# Shaping a nanobody against an HxlR-type helix-turn-helix protein

The target is a bacterial protein from Pseudomonadota with an HxlR-type helix-turn-helix domain, a fold typical of DNA-binding regulators. The binder is a 126-residue nanobody, whose three variable loops are CDR1, CDR2 and CDR3.

Target sequence: MDINLLVKLTARAWSLPILAHLNRGVPGRQAPLLAATGAGRTAFAASLAHLAQLGLLERNPGHGHPLRPEFRLTATGQEAAAMAARLIGTVSGTAQDALLRRSWTVPILALTGQPRRFSAIRSDLSPITDRALSVSLKQLEDHDWLRRDLDLSQRVPFPIYSAANLGAELNRAIGLEGG

Starting nanobody: QVQLQESGGGLVQAGGSLRLSCAASGSNISHLDMGWYRQAPGKEREFVAGIISDVFTNYADSVKGRFTISRDNAKNTVYLQMNSLKPEDTAVYYCAVDGPDSSSGSYGDGDYGLYWGQGTQVTVSS

Structure prediction before any mutation:
Amino acid sequence: MDINLLVKLTARAWSLPILAHLNRGVPGRQAPLLAATGAGRTAFAASLAHLAQLGLLERNPGHGHPLRPEFRLTATGQEAAAMAARLIGTVSGTAQDALLRRSWTVPILALTGQPRRFSAIRSDLSPITDRALSVSLKQLEDHDWLRRDLDLSQRVPFPIYSAANLGAELNRAIGLEGG
Amino acid sequence: QVQLQESGGGLVQAGGSLRLSCAASGSNISHLDMGWYRQAPGKEREFVAGIISDVFTNYADSVKGRFTISRDNAKNTVYLQMNSLKPEDTAVYYCAVDGPDSSSGSYGDGDYGLYWGQGTQVTVSS
């Protein structure tokens, strides 16, 4: 899985929870997945449609009721679902699990296994805006999932960011090492 | 409670076209899964077409390639475009919707939790 797919995947709040529950064996039908995720129907429908458009989810022909079809993971979807299950499992039982569903959390953590400066992160996460990146970095720092340090190796010091604590565990669970 | 109003039925010659409409109203009706069933005299009601999660369409084999289901979410209205109509398409056509309080779905009698319209007659003459 590359960073571009990861950014697209996390553009909907319920994509990761849906994938994680499918990996765990929850039936690929709307009612069980709604119950398992706790999502609202509108947000769930948007995330489900998004997963199909990305080629991660498809209809399972010959299964389900005509108005309640069954869905299944594609081969690419199985890889994404295994990652989603690792991410959800890492934050399970914490008060901070909602942060994982924010659209830039996972992409930022994927890129910060090694220290990175703001401009490097922004370049790899185009089309993110400066404001969206600043807000997301601050949220992750405030939750100790990201550490902000000052790099003094050059004439003008600059901030660098690296995944820390639970954020470092999440970086390992994503598996995009070495960028 | 969900209320359904079908329209667009009528008499048409074989090979002709009709467009059925079904408007849903009531509370909590946004993005409901909707579809069409039909019942010919002396036969059981059968599935025709559905649109699920606003994206996935499903068709009975007998209508694939001839019928197209579509939806206008702003109006909570589903449409069935019926082309190349045959005498065997003659039936009362019912709109169906999977209700907003449908639970995790007993499929024991198949249609549990569906709401139904009053039906609109489609008659295809040879």

The site spans helical stretches of the target from Q30 to Q53, strand residues including R59 and F71, and a loop from G64 to P69. Numbering is sequential along each chain and follows no antibody scheme.

Every structure and binding effect here is a computer prediction, plausible at best and never measured. Each variant is compared with the parent sequence, the best design up to that point. At the outset, the nanobody has no reliable placement on the target.

## The middle of CDR3

The first variant is S102P+S104L, replacing two CDR3 serines whose contacts cannot yet be assigned. It is predicted to bind more weakly. The pose remains uncertain, so contacts offer no explanation.

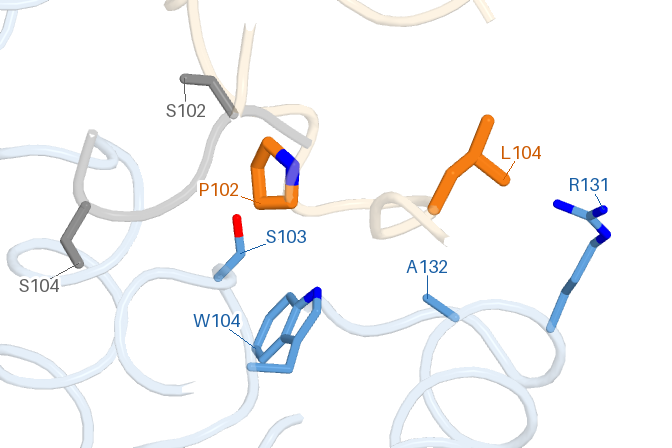
S102P+S104L near target S103, W104, R131 and A132, with the old binder laid onto the new pose, old side chains gray, new ones orange and target residues blue. The close-ups each come from a single predicted structure, whose polar contacts are dashed; the text follows the consensus of the predictions, so the two can differ.

P100L changes a nearby proline, also without known partners. Predicted binding stays about the same and the nanobody is still unplaced, so the starting sequence remains the parent.

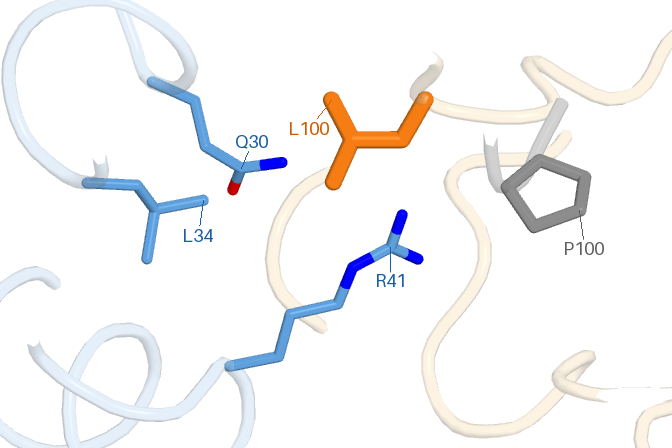
P100L near target Q30, L34 and R41, with the old binder laid onto the new pose.

## Around the target's L67 and R68

D33N turns a CDR1 aspartate, with no assignable contacts, into its neutral amide. The variant is predicted to bind far more tightly and becomes the parent sequence. A defined pose appears, with N33 hydrogen bonding to the backbone of target L67. Asparagine keeps aspartate's size but sheds the charge and can donate a hydrogen bond, which probably suits a spot close against the target's main chain.

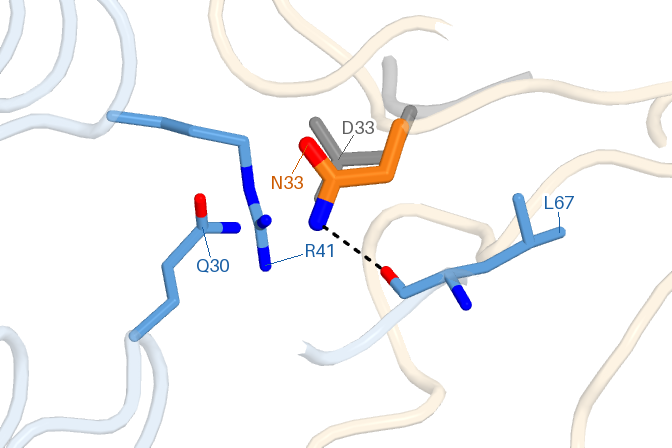
D33N with target Q30, R41 and L67.

G113Q adds a side chain to a CDR3 glycine that grazes target R68. Predicted binding is much weaker, and the defined pose is lost. The loop may need glycine's backbone freedom here, or simply lack room for glutamine.

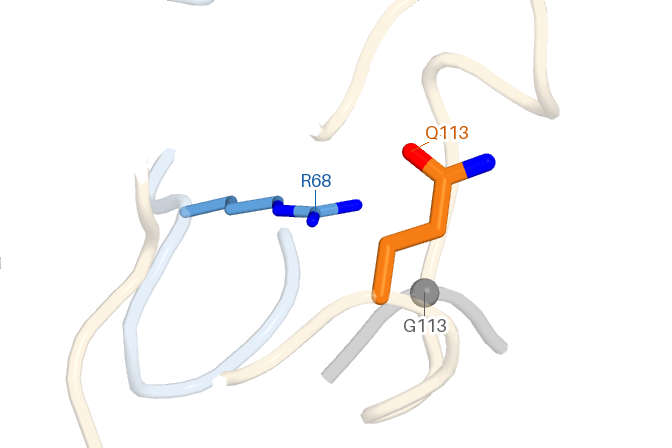
G113Q beside target R68.

In G35F+D109S, the CDR1 glycine lies lightly against target L67, while the CDR3 aspartate brushes R29 and H65. This pair is predicted to bind far more weakly, with no dependable pose. A phenyl ring could crowd L67, and serine gives up a negative charge near R29, so either swap could be responsible.

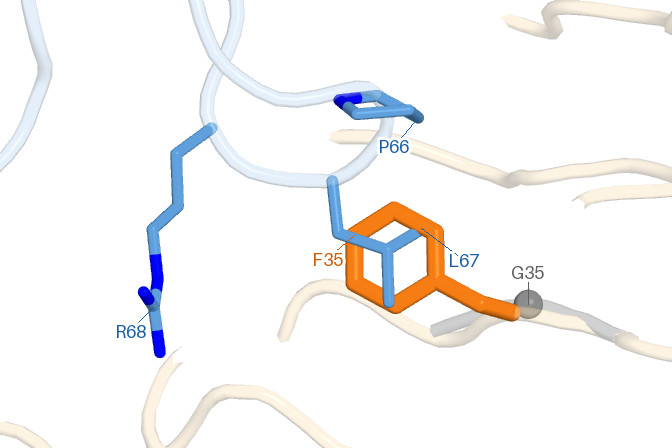
G35F near target P66, L67 and R68, with the variant laid onto the earlier design's pose.

N33Y+Y112W alters two residues that hydrogen bond to the target loop: N33 to the backbone of L67, and Y112, through its own backbone, to R68. The result is a large drop in predicted binding, and the placement becomes uncertain. Tyrosine seems too long to reproduce the asparagine's bond, though the bulkier tryptophan may contribute too.

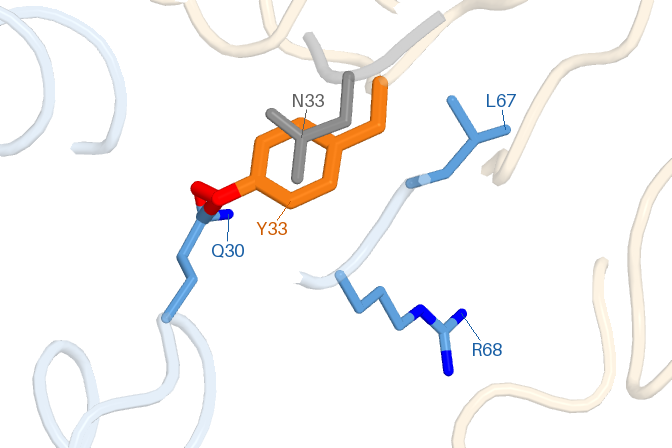
N33Y with target Q30, L67 and R68.

## The helical face

S53I+G99I puts isoleucine into both CDR2 and CDR3. The old S53 only skims target Q30, L48 and A49, and G99 only skims R41. The variant is predicted to bind more tightly, and both swaps are carried forward.

I53 now nestles against L48, A49 and F71, and I99 rests on R41. Elsewhere, binder H31 gains contact with A46, V55 with A52, and N33 forms a hydrogen bond to Q30, while N58 loses one to R59. Covering nonpolar surface is the likely benefit, including perhaps the hydrocarbon stem of R41, but this variant cannot divide the credit.

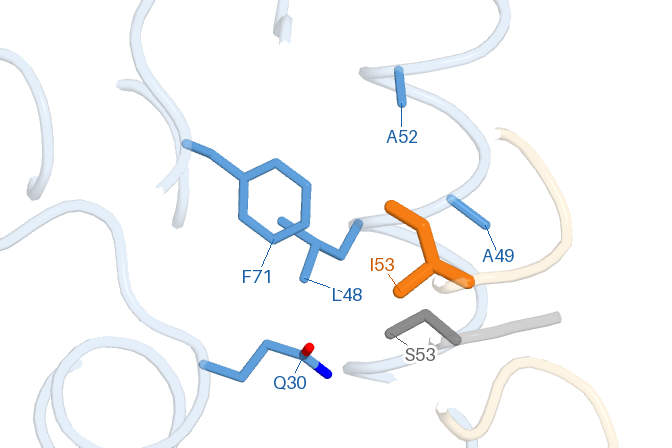
S53I with target Q30, L48, A49, A52 and F71.

N33L+V55T replaces the asparagine bonded to target Q30 and L67, along with a CDR2 valine lying on A49 and A52. It is predicted to bind much more weakly, and no trustworthy pose remains. Leucine's side chain cannot hydrogen bond, and threonine brings a hydroxyl to an alanine surface. Both are plausible costs.

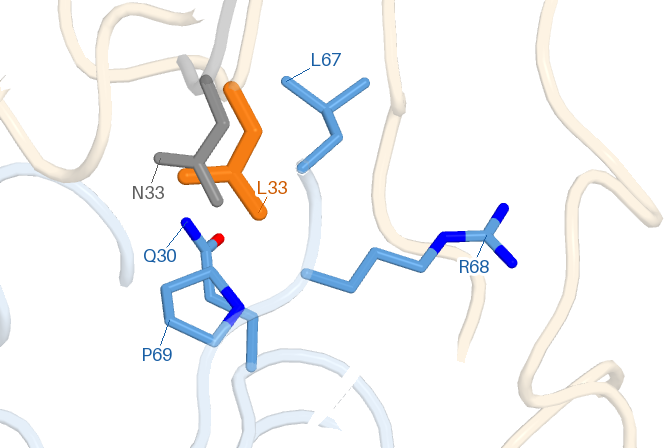
N33L with target Q30, L67, R68 and P69.

I53T changes only the isoleucine that sits against target L48, A49 and F71. Predicted binding weakens. Threonine still meets L48 and A49 but no longer F71, suggesting that this patch rewards a nonpolar side chain long enough to reach the ring.

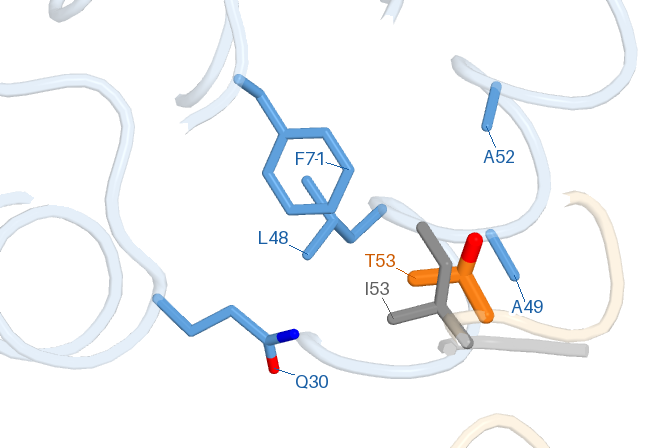
I53T with target Q30, L48, A49, A52 and F71.

In H31Y+G110S, the CDR1 histidine lies across target A45, A46 and A49, and the CDR3 glycine's backbone hydrogen bonds to R68. Tighter binding is predicted, making this the new parent sequence. Both new residues keep the same partners, and V55 loses contact with A52, so the contacts do not explain the gain. Tyrosine may cover the alanines better, or serine may steady the loop.

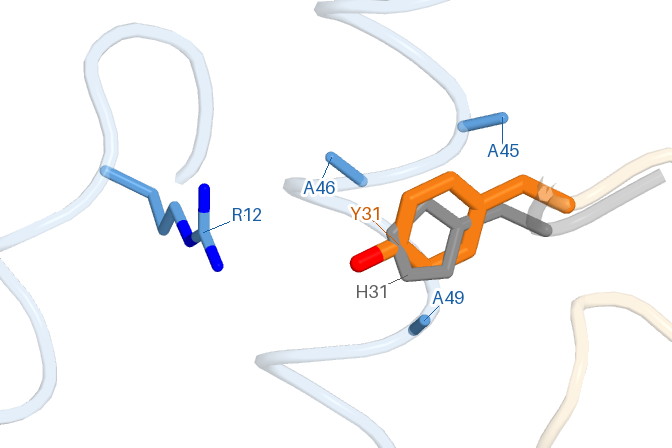
H31Y with target R12, A45, A46 and A49.

## The rim, from R59 to L34

N58D+G105D introduces two negative charges. Binder N58 in CDR2 makes only glancing contact with target R59 and P66, as does G105 in CDR3 with A31. Predicted binding is essentially unchanged, and the parent stays. D58 forms a salt bridge with R59, while D105 has no lasting partner. An exposed ion pair may barely repay the cost of displacing water.

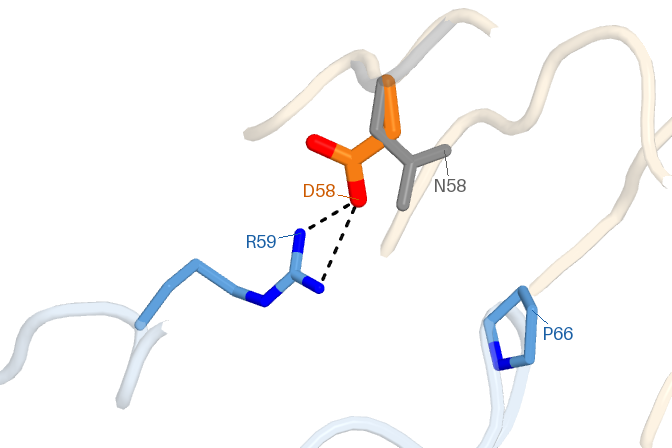
N58D with target R59 and P66.

S102P+S104A returns to the CDR3 serines. S102 has no consistent contact, and S104 brushes target A31 and R68. The pair is predicted to bind about as well as the parent and is not kept. P102 settles against L34 and A35 while A104 drops out of steady contact, so a small gain and loss might cancel.

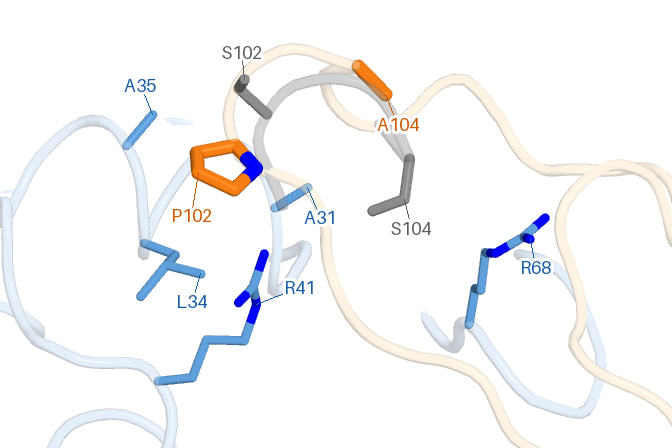
S102P+S104A with target A31, L34, A35, R41 and R68.

F56D replaces a CDR2 ring that rests on target A52 and F71. This variant is predicted to bind more weakly. D56 makes a salt bridge with R59, and binder N58 also moves against that arginine, but the ring's contacts are gone. The charge pair apparently cannot make up for the lost nonpolar packing.

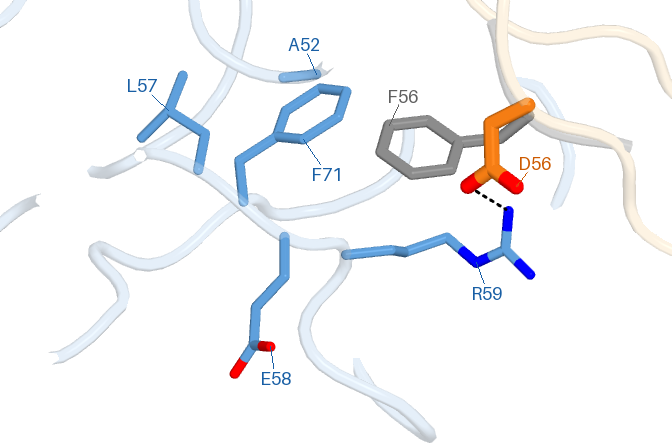
F56D with target A52, L57, E58, R59 and F71.

## Along CDR3

S102P+Y112E combines a swap at the unengaged serine with one at the tyrosine whose backbone bonds to target R68. Predicted binding hardly moves, and neither swap is kept. P102 again meets L34 and A35 without evident benefit. E112 retains the bond to R68, as one would expect of a main-chain interaction.

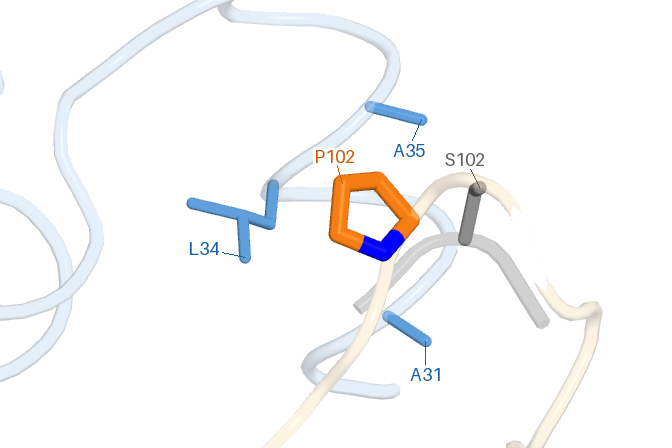
S102P with target A31, L34 and A35.

N28S+Y112E pairs the same swap at 112 with one at a CDR1 asparagine that has no steady target contact. It too is predicted to bind about like the parent, which stays. S28 finds no partner and E112 keeps its backbone bond, although binder L114 slips off R68. Together, the two variants suggest that the ring at 112 is dispensable.

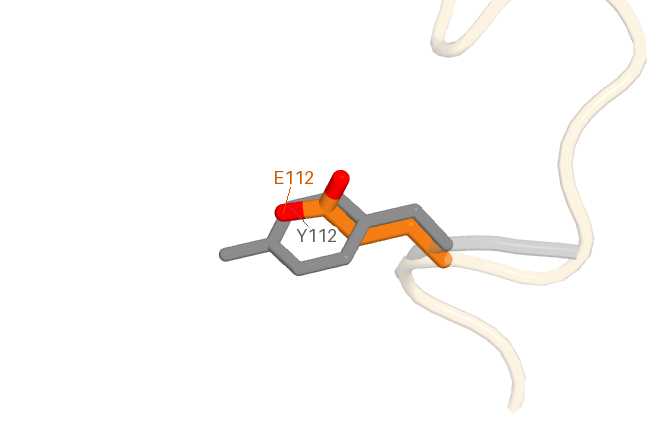
Y112E, with no target residue close enough to be drawn.

P100V replaces a proline that leans on target Q30 and hydrogen bonds through its backbone to R41. There is no appreciable change in predicted binding, so proline stays. Valine preserves both interactions and adds A31, while binder L114 loses R68. Another compact nonpolar residue seems to serve equally well here.

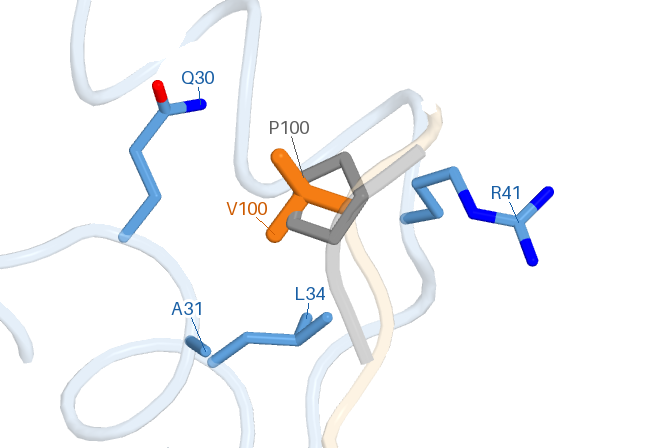
P100V with target Q30, A31, L34 and R41.

## CDR2 and the target's strands

In V55S+N58Y, the valine sits against target A49 and Q53, and the asparagine grazes R59 and P66. The variant is predicted to bind far more weakly. Y58 lies along R59 and hydrogen bonds to it, but S55 keeps only a faint contact with Q53. The losses spread: binder Y31 leaves A49, F56 leaves F71, and I99 leaves R41. Removing the valine may unseat the helical face, or the new tyrosine may tilt the nanobody.

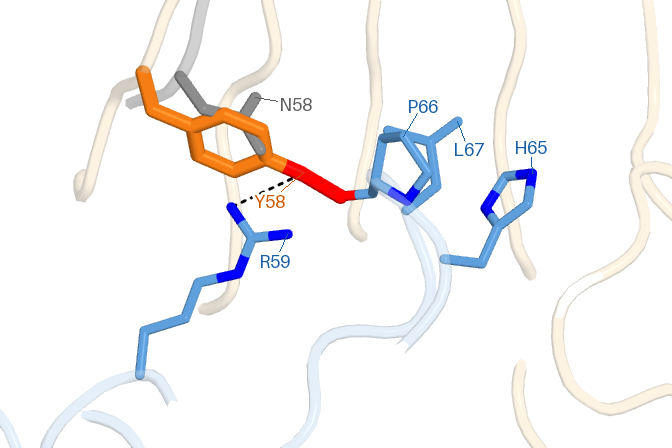
N58Y with target R59, H65, P66 and L67.

N58E changes that lightly engaged asparagine alone. Predicted binding holds level, and the parent is retained. Glutamate forms a salt bridge with target R59, just as aspartate does, reinforcing the impression that this pairing adds little.

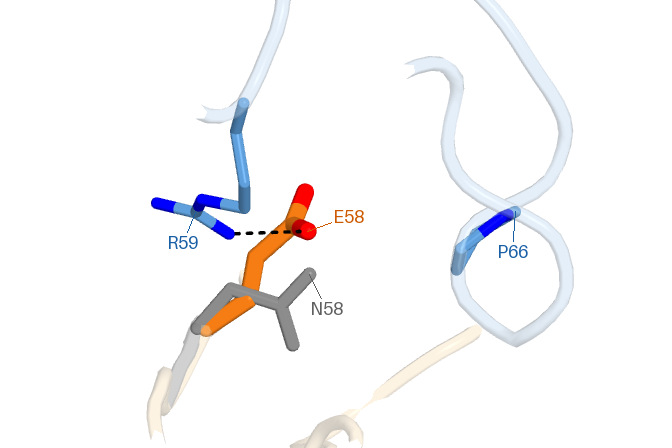
N58E with target R59 and P66.

## The assembled interface

The best design carries H31Y+D33N+S53I+G99I+G110S. It is predicted to bind far more tightly than the starting nanobody, with a confidently modelled interface.

Final nanobody: QVQLQESGGGLVQAGGSLRLSCAASGSNISYLNMGWYRQAPGKEREFVAGIIIDVFTNYADSVKGRFTISRDNAKNTVYLQMNSLKPEDTAVYYCAVDIPDSSSGSYGDSDYGLYWGQGTQVTVSS

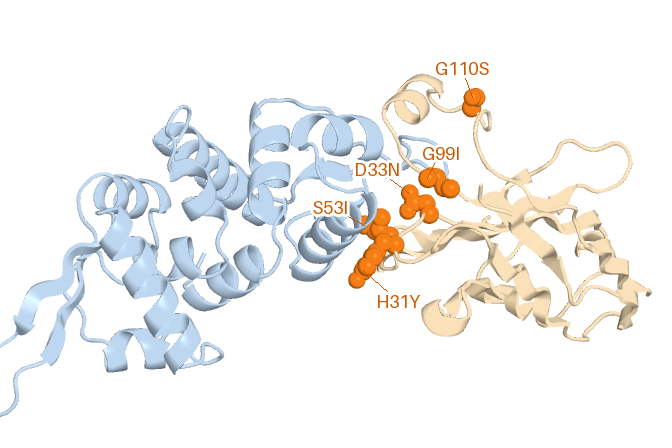
The whole final complex, with the target pale blue, the binder pale orange and side chains that differ from the start as orange spheres.

## What this target wants

At the target's loop, the predictions favor a small neutral amide at binder position 33, bonding to Q30 and the L67 backbone. Binder Y37, F47, I52 and L114 provide a largely nonpolar seat for P66, L67 and P69. CDR3 holds R68 through a D98 salt bridge, the Y107 ring and the backbones of 110 and 112, while D109 pairs with R29 and D111 bonds to H65. Most of these supporting residues are never varied alone.

On the helical face and neighboring F71, the predictions favor nonpolar cover: isoleucine at 53 and phenylalanine at 56, each backed by a single swap. Tyrosine at 31, valine at 55 and isoleucine at 99 fit the same picture, though their evidence comes only from paired swaps.

The predictions argue against adding bulk at G113 and against trading nonpolar contact at 53 or 56 for polarity. Less certainly, they disfavor bulk at G35, a polar residue at 55, and large or nonpolar replacements for N33. Positions 28, 100, 102 and 112 appear to tolerate some change, and a new salt bridge to target R59 brings no net predicted gain in any variant that makes one.